The target is a SPRY domain containing protein from Bacillota, and the sequence here may be just one domain of it. Its binding site is a largely acidic surface of helices, strands and loops.

Target sequence: MRILNQDNNIAVRNVLLMLTMEEAAELKDDLERLLSKKALNDHSHINDLEYEHELTISLYDENNIEEFDERIKKLIIQDE

Starting nanobody (VHH): QVQLQESGGGLVQAGGSLRLSCAASGSISSIVAMGWYRQAPGKQRELLASIDFRRGPRYADSVKDRFTISRDNAKNTVYLQINSLKPEDTAVYYCNSYVDTIPLRLVPYWGQGTQVTVSS

Folding the sequences together gives this model.
Amino acid sequence: MRILNQDNNIAVRNVLLMLTMEEAAELKDDLERLLSKKALNDHSHINDLEYEHELTISLYDENNIEEFDERIKKLIIQDE
Amino acid sequence: QVQLQESGGGLVQAGGSLRLSCAASGSISSIVAMGWYRQAPGKQRELLASIDFRRGPRYADSVKDRFTISRDNAKNTVYLQINSLKPEDTAVYYCNSYVDTIPLRLVPYWGQGTQVTVSS
């Protein structure tokens, strides 16, 4: 697992997510889609109504990271 | 880079209807959602409706009974149907788009706005 704060581009160890029931249902549907496509390094976004908060969920394989941006490679490899 | 062009604004009498259009051009393949906002003079910009290209439309409670957002995929255009117009609906109406980028955060792009004026 890797966690990035996308506001300041800093890796973090812990996060609390507070989701509404609707947001949790959207996350469930997105996770089902990501797992069924079998596309490594695929992602999805969960946003609140006004797009003020964003959760990005990405699959990754430590042995297949070449398609990621350099910041994300550093996150995966170094946890920084 | 996404460019948005709003149209369909104008002067309308109370109780009337308008259909606003927002045409997207440029790097449109990465757009994942579009929305409509409005701003009256001296007020903050407020969300009216958004359409997620996978999940469909969502509405602010204040307008859900009168406004309908829709999308024409073939034309890369979203519409806002605004019915039962009231003088308090007078504002500049803005379209926006959300673009999926790497590393994974959405990027908003905004149109210039179209004026809607509702007379009594």
């Amino acid at each position: 697992m890797r966690i990035l704060n996308q506001d300041n581009n800093i890796a973090v160890r812990n996060v609390l997510l507070m989701l509404t029931m609707e947001e949790a249902a959207e996350l469930k549907d997105d996770l089902e889609r990501l797992l069924s496509k079998k596309a490594l390094n695929d992602h999805s976004h969960i946003n609140d109504l006004e797009y003020e908060h964003e959760l990005t969920i990405s699959l990754y394989d430590e042995n297949n990271i070449e398609e990621f941006d350099e910041r994300i490679k550093k996150l995966i490899i170094q946890d920084e | 880079q996404v460019q948005l062009q709003e149209s369909g604004g104008g002067l309308v009498q109370a109780g009337g209807s308008l259909r606003l259009s927002c045409a997207a051009s440029g790097s449109i393949s990465s757009i994942v959602a579009m929305g409509w906002y409005r701003q009256a003079p001296g007020k903050q910009r407020e969300l009216l409706a958004s359409i997620d290209f996978r999940r469909g439309p969502r509405y602010a409670d204040s307008v859900k009974d009168r406004f309908t957002i829709s999308r024409d995929n073939a034309k890369n255009t979203v519409y806002l149907q605004i019915n039962s117009l009231k003088p308090e609906d007078t504002a500049v109406y803005y379209c926006n788009s959300y673009v999926d980028t790497i590393p994974l955060r959405l990027v908003p792009y905004w149109g210039q706005g179209t004026q809607v004026t509702v007379s009594s």

All structures and binding effects described here were computed, and none was measured. Numbering runs sequentially along each chain instead of following an antibody scheme. Each design was built on, and compared with, the best one so far, called the working design.

The first design changed two CDR3 residues, Asp100 to Gln and Ile102 to Val. Asp100 had hydrogen-bonded to the target's His43 and His45, and Ile102 had rested against its Asp69. The pair was expected to hurt. No reliable binding pose emerged, so the loss could not be traced to a particular contact.

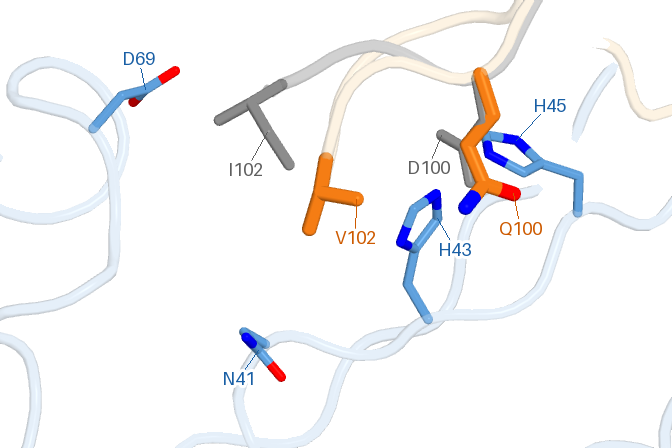
Asp100 to Gln and Ile102 to Val, with old side chains in gray, new ones in orange, and target residues including His43, His45 and Asp69 in blue. Here and below, any dashes link polar atoms that lie close in one sampled model; the text follows the consensus of the predictions, so the two can differ.

Next came Leu104 to Met, also in CDR3. The leucine had touched target His43 and Thr56 and made a backbone hydrogen bond to His45. This replacement was predicted to stabilize the complex and entered the working design. Met104 still touched His43, reached target Ser58, Phe68 and Ile72, and made backbone hydrogen bonds to Gln6 and Thr56. The longer, flexible side chain probably entered a hydrophobic patch beyond leucine's reach.

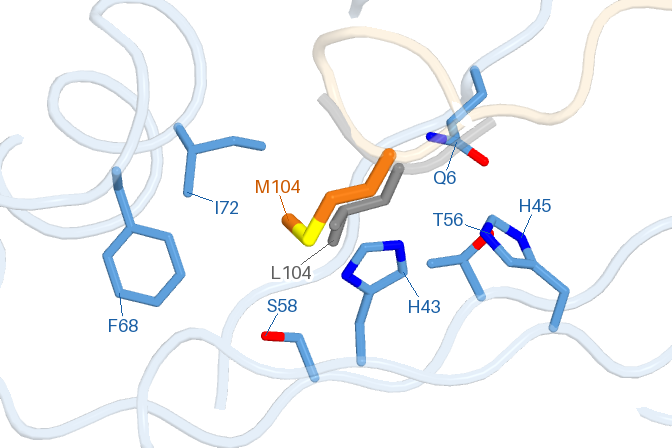
Leu104 to Met among target His43, Thr56, Ser58, Phe68 and Ile72.

Arg58 to Asn in CDR2 was then combined with Asp100 to Asn and Ile102 to Leu. Arg58 had hydrogen-bonded to the backbone of target Asn47 and leaned on Leu49, while the other two met the target's histidine pair and Asp69. The design was far inferior by the score and was dropped. It gave no trustworthy pose, though losing the charges at binder positions 58 and 100 was a plausible cause.

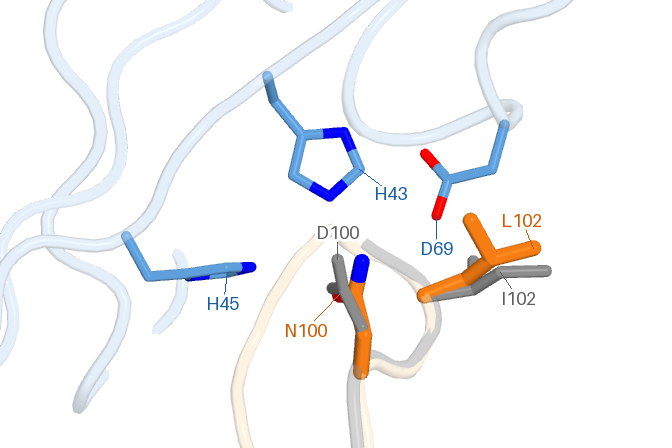
Asp100 to Asn and Ile102 to Leu beside target His43, His45 and Asp69.

Another design paired Ser50 to Trp with Asp100 to Ala. Ser50, in CDR2, had only grazed target Tyr51, whereas Asp100 held both histidines. The combination was predicted to destabilize the complex greatly, and the binder could not be placed with confidence. An alanine side chain cannot hydrogen-bond, and tryptophan may have been too bulky, but these effects were not separated.

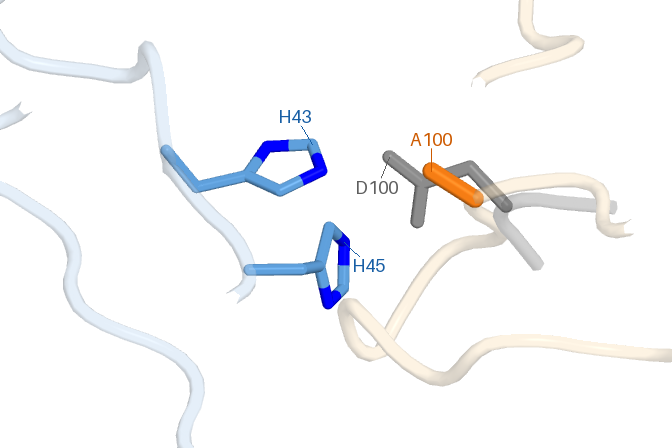
Asp100 to Ala facing target His43 and His45.

Three CDR2 replacements followed: Arg54 to Lys, Arg58 to Leu and Tyr59 to Glu. Arg54 had formed a salt bridge with target Asp30 while lying against Arg33. Arg58 had contacted target Asn47 and Leu49, and Tyr59 had brushed that same leucine. The set was expected to hurt and was not kept. Lys54 lost the bridge but stayed near the positive Arg33, Leu58 retained only Leu49, and Glu59 made no lasting contact. Making this loop less positive probably suited the acidic surface poorly.

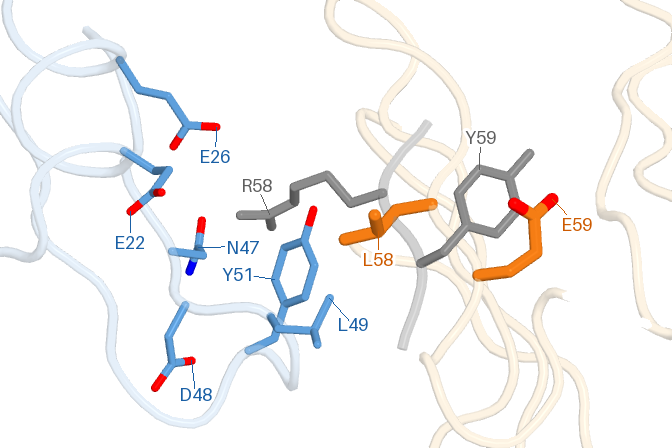
Arg58 to Leu and Tyr59 to Glu near target Glu22, Glu26, Asn47 and Leu49.

Tyr98 to Val was tried alone, at a CDR3 position that had packed against target Tyr51. It proved inferior by the score. Valine still touched Tyr51, but the binder's Arg58 lost its hydrogen bond to the target's Asn47 backbone. A small branched side chain may have supported this region less well than a ring.

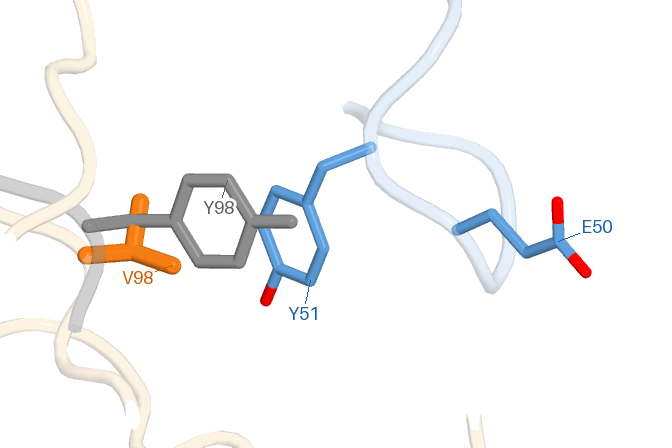
Tyr98 to Val next to target Glu50 and Tyr51.

Tyr98 to Arg came with Ile102 to Ser, altering the residues that lay against target Tyr51 and Asp69. The score was essentially unchanged, so the working design stayed. Arg98 maintained the packing with Tyr51, and Ser102 hydrogen-bonded to Asp69. Arginine's flat guanidinium group may have stood in for the ring, although a gain at one position could also have masked a loss at the other.

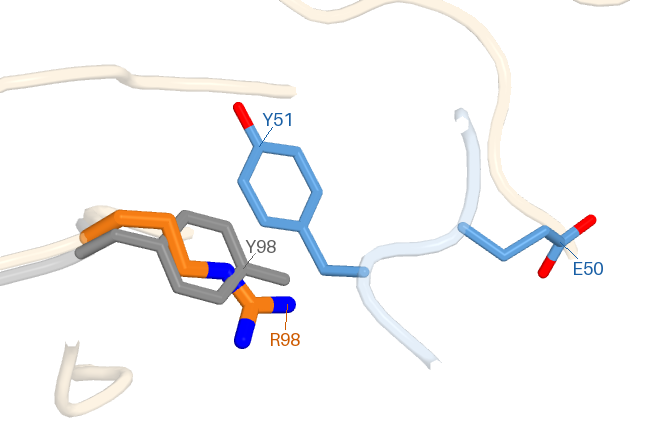
Tyr98 to Arg next to target Glu50 and Tyr51.

The next design carried Tyr98 to Thr and Leu106 to Met. Tyr98 had sat against target Tyr51, while Leu106, in CDR3, had touched target His45 and Glu54 and made a backbone hydrogen bond to the latter. These replacements were expected to hurt badly, and no dependable pose was found. Threonine resembles valine in shape and may have shared its drawback, but methionine's part was unknown.

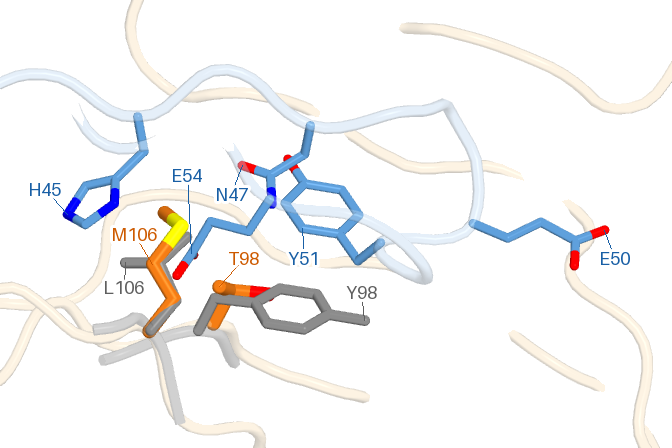
Leu106 to Met and Tyr98 to Thr with target His45, Tyr51 and Glu54.

Ser50 to His and Tyr59 to Leu changed two CDR2 residues in only light contact with target Tyr51 and Leu49, respectively. Predicted stability stayed about the same, and neither was retained. His50 packed against Tyr51 and hydrogen-bonded to the Leu49 backbone, but Leu59 had no steady partner and Arg58 lost its bond to target Asn47. The gains and losses may have cancelled.

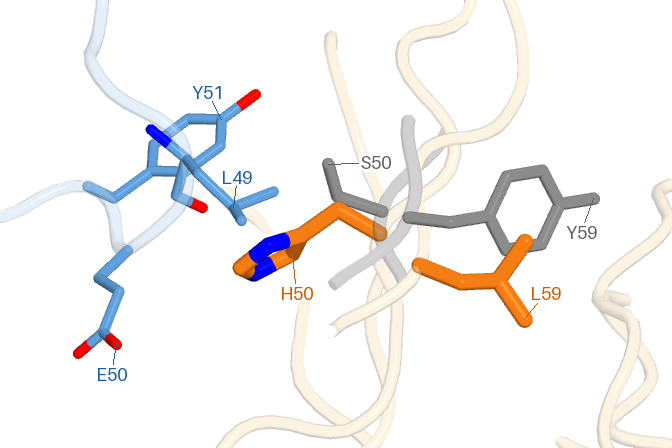
Ser50 to His and Tyr59 to Leu along target Leu49, Glu50 and Tyr51.

In CDR3, Tyr98 to Phe, Asp100 to Asn and Leu106 to His were made together. The original residues had covered target Tyr51, His43, His45 and Glu54. This design was predicted to destabilize the complex severely and yielded no credible pose. It again removed the Asp100 carboxylate, though a polar ring in place of Leu106 could also have contributed.

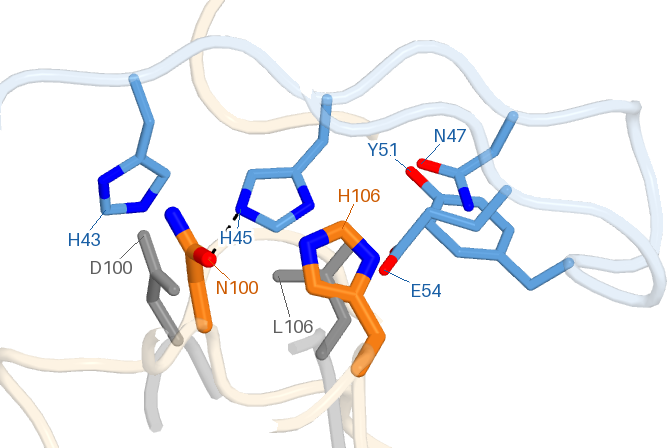
Leu106 to His and Asp100 to Asn with target His43, His45, Tyr51 and Glu54.

Arg55 to Asn and Arg58 to Tyr came next. Arg55, in CDR2, had lain against target Glu26 and formed a salt bridge with Asp30, while Arg58 met target Asn47 and Leu49. By the score, the result was far inferior. Its pose was too uncertain to interpret, but removing two positive charges near an acidic helix was a likely cost.

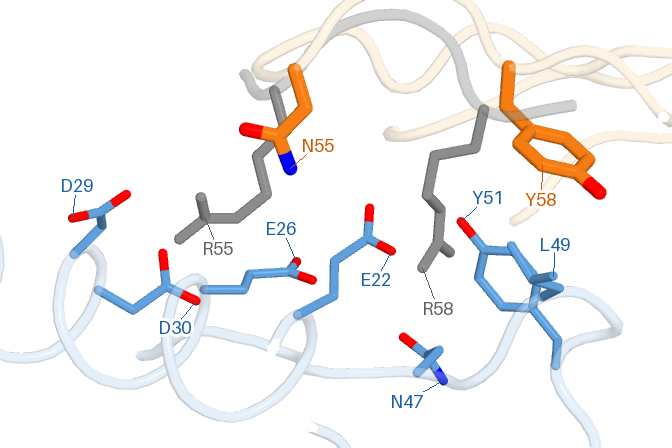
Arg58 to Tyr and Arg55 to Asn near target Glu26, Asp30, Asn47 and Leu49.

The working design, still carrying only Met104, then received Asp52 to Asn, Arg55 to His and Tyr98 to His. Asp52, in CDR2, had lacked a steady target contact, Arg55 had engaged target Glu26 and Asp30, and Tyr98 had met target Tyr51. The trio was expected to help, and all three were carried forward.

Asn52 skimmed Tyr51 and His98 packed against it. His55 touched target Glu26 and Asp29 and hydrogen-bonded to Asp30. Elsewhere in the binder, Arg54 gained a salt bridge to Asp29 and a hydrogen bond to its backbone, Arg58 reached target Glu22, and Pro103 lost contact with target Ile72. Removing the Asp52 charge may have offset the lost arginine and let CDR2 settle against the acidic helix, but no single replacement could be credited.

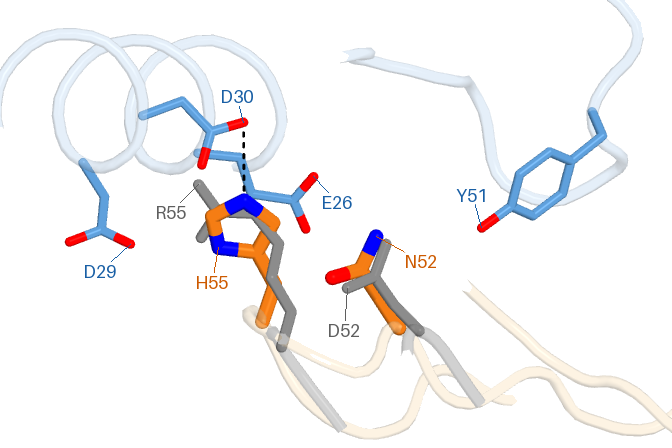
Arg55 to His and Asp52 to Asn with target Glu26, Asp29, Asp30 and Tyr51.

Arg58 to Leu was then tested alone. By now the arginine formed salt bridges with target Glu22 and Glu26, besides contacting Asn47 and Leu49. The replacement was predicted to destabilize the complex. Leu58 kept only Leu49, and the binder's Arg54 and His55 both let go of target Asp29. This suggested that a positive charge here helped hold the whole loop against the helix.

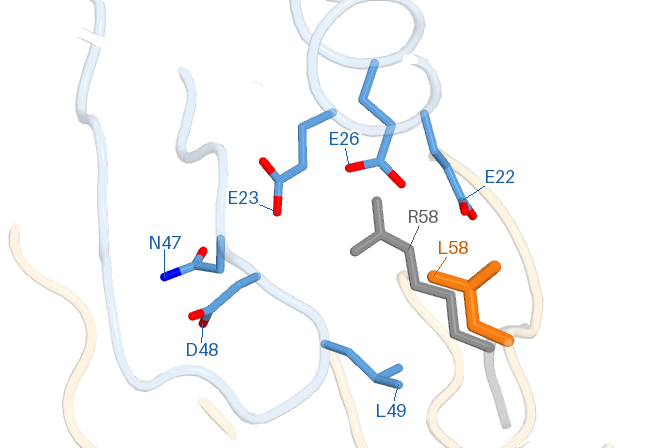
Arg58 to Leu among target Glu22, Glu26, Asn47 and Leu49.

Asp100 to His changed only the residue that hydrogen-bonded to, and packed against, target His43 and His45. It was expected to hurt greatly. His100 made the same kinds of contact with both, so the contacts did not explain the drop. A compact, negative carboxylate may suit the histidines better, especially if either is partly protonated. That would also fit the designs containing Gln, Asn or Ala here.

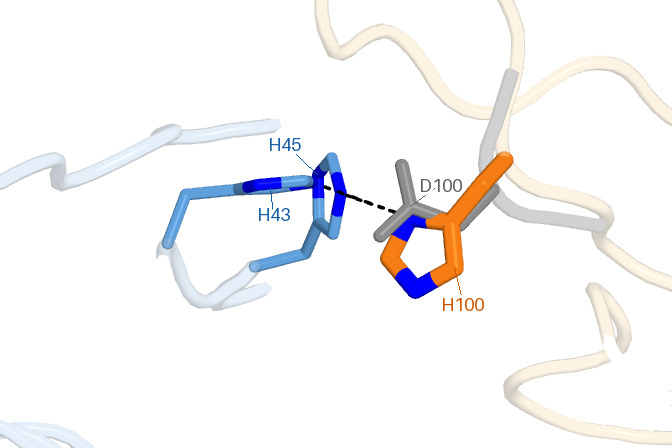
Asp100 to His facing target His43 and His45.

Arg58 to Lys was paired with Pro103 to Glu in CDR3. Arg58 had bridged to target Glu22 and Glu26 and contacted Asn47 and Leu49, while Pro103 had made a backbone hydrogen bond to target Gln6. Superior by the score, this became the working design. Lys58 kept the Glu26 bridge and still touched Glu22 and Leu49, but lost the Glu22 bridge and the Asn47 bond. Glu103 preserved the bond to Gln6 while bringing a like charge near target Asp69. These contacts offered no clear reason for the gain.

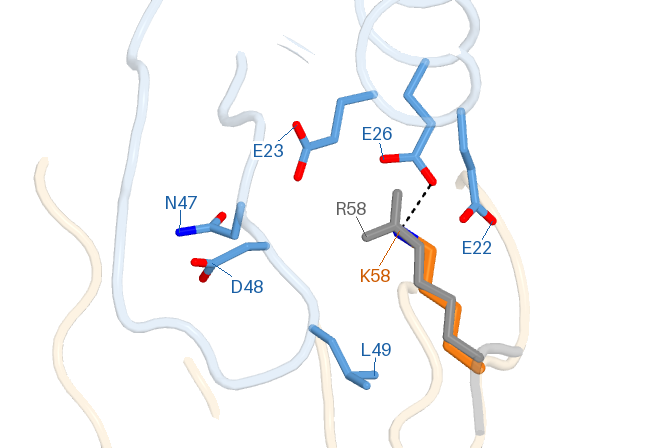
Arg58 to Lys among target Glu22, Glu26, Asn47 and Leu49.

Leu106 to Tyr replaced a residue that lay against target His45, Tyr51 and Glu54, with a backbone hydrogen bond to Glu54. It was predicted to destabilize the complex and was set aside. Tyrosine kept those contacts and added target Asn47, and Met104 regained a backbone bond to target Gln6. However, His55 lost touch with target Asp29, and the binder's Arg105 lost a salt bridge to target Asp7. The larger ring may have shifted the binder enough to disturb distant contacts.

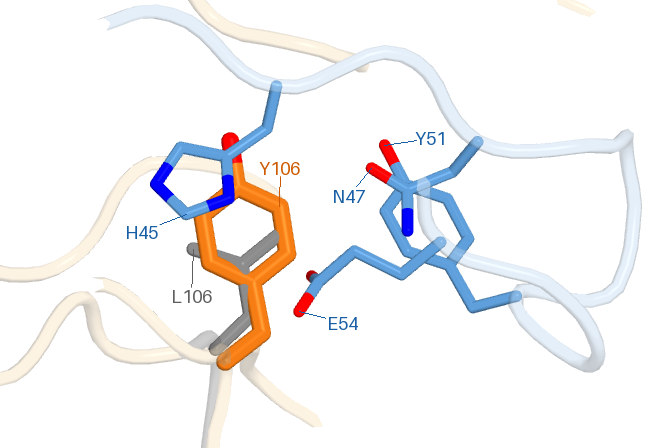
Leu106 to Tyr with target His45, Asn47, Tyr51 and Glu54.

The best design overall carried Asp52 to Asn, Arg55 to His, Arg58 to Lys, Tyr98 to His, Pro103 to Glu and Leu104 to Met. It was far superior to the start by the score, and its interface was predicted with confidence.

Final sequence: QVQLQESGGGLVQAGGSLRLSCAASGSISSIVAMGWYRQAPGKQRELLASINFRHGPKYADSVKDRFTISRDNAKNTVYLQINSLKPEDTAVYYCNSHVDTIEMRLVPYWGQGTQVTVSS

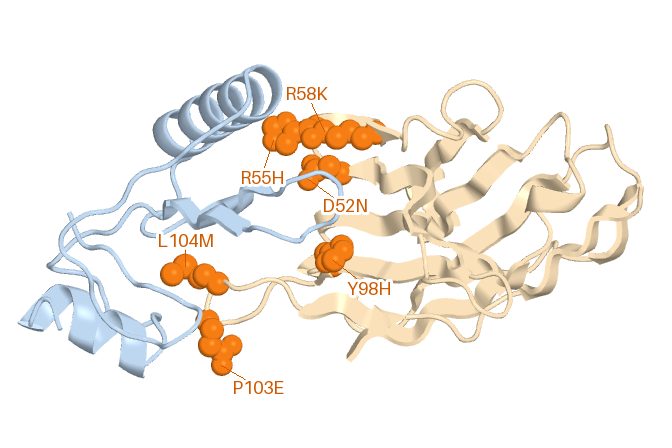
The whole final complex, with the target in pale blue, the binder in pale orange and side chains that differ from the start as orange spheres.

Against this target, the predictions favored an interface carried by CDR3 and CDR2. In CDR3, that meant aspartate at 100 facing target His43 and His45, a flexible hydrophobic methionine at 104 reaching Phe68 and Ile72, and leucine at 106. Binder position 98 appeared to suit a side chain with a flat group against target Tyr51.

In CDR2, they favored arginine at 54 near target Asp29 and Asp30, and lysine or arginine at 58 near Glu22 and Glu26. A hydrogen-bonding histidine at 55 also fitted, though it was only seen together with Asn52 and His98. The predictions argued against replacing Asp100, removing the positive charge at 58, putting a small branched residue at 98, or enlarging 106 to tyrosine.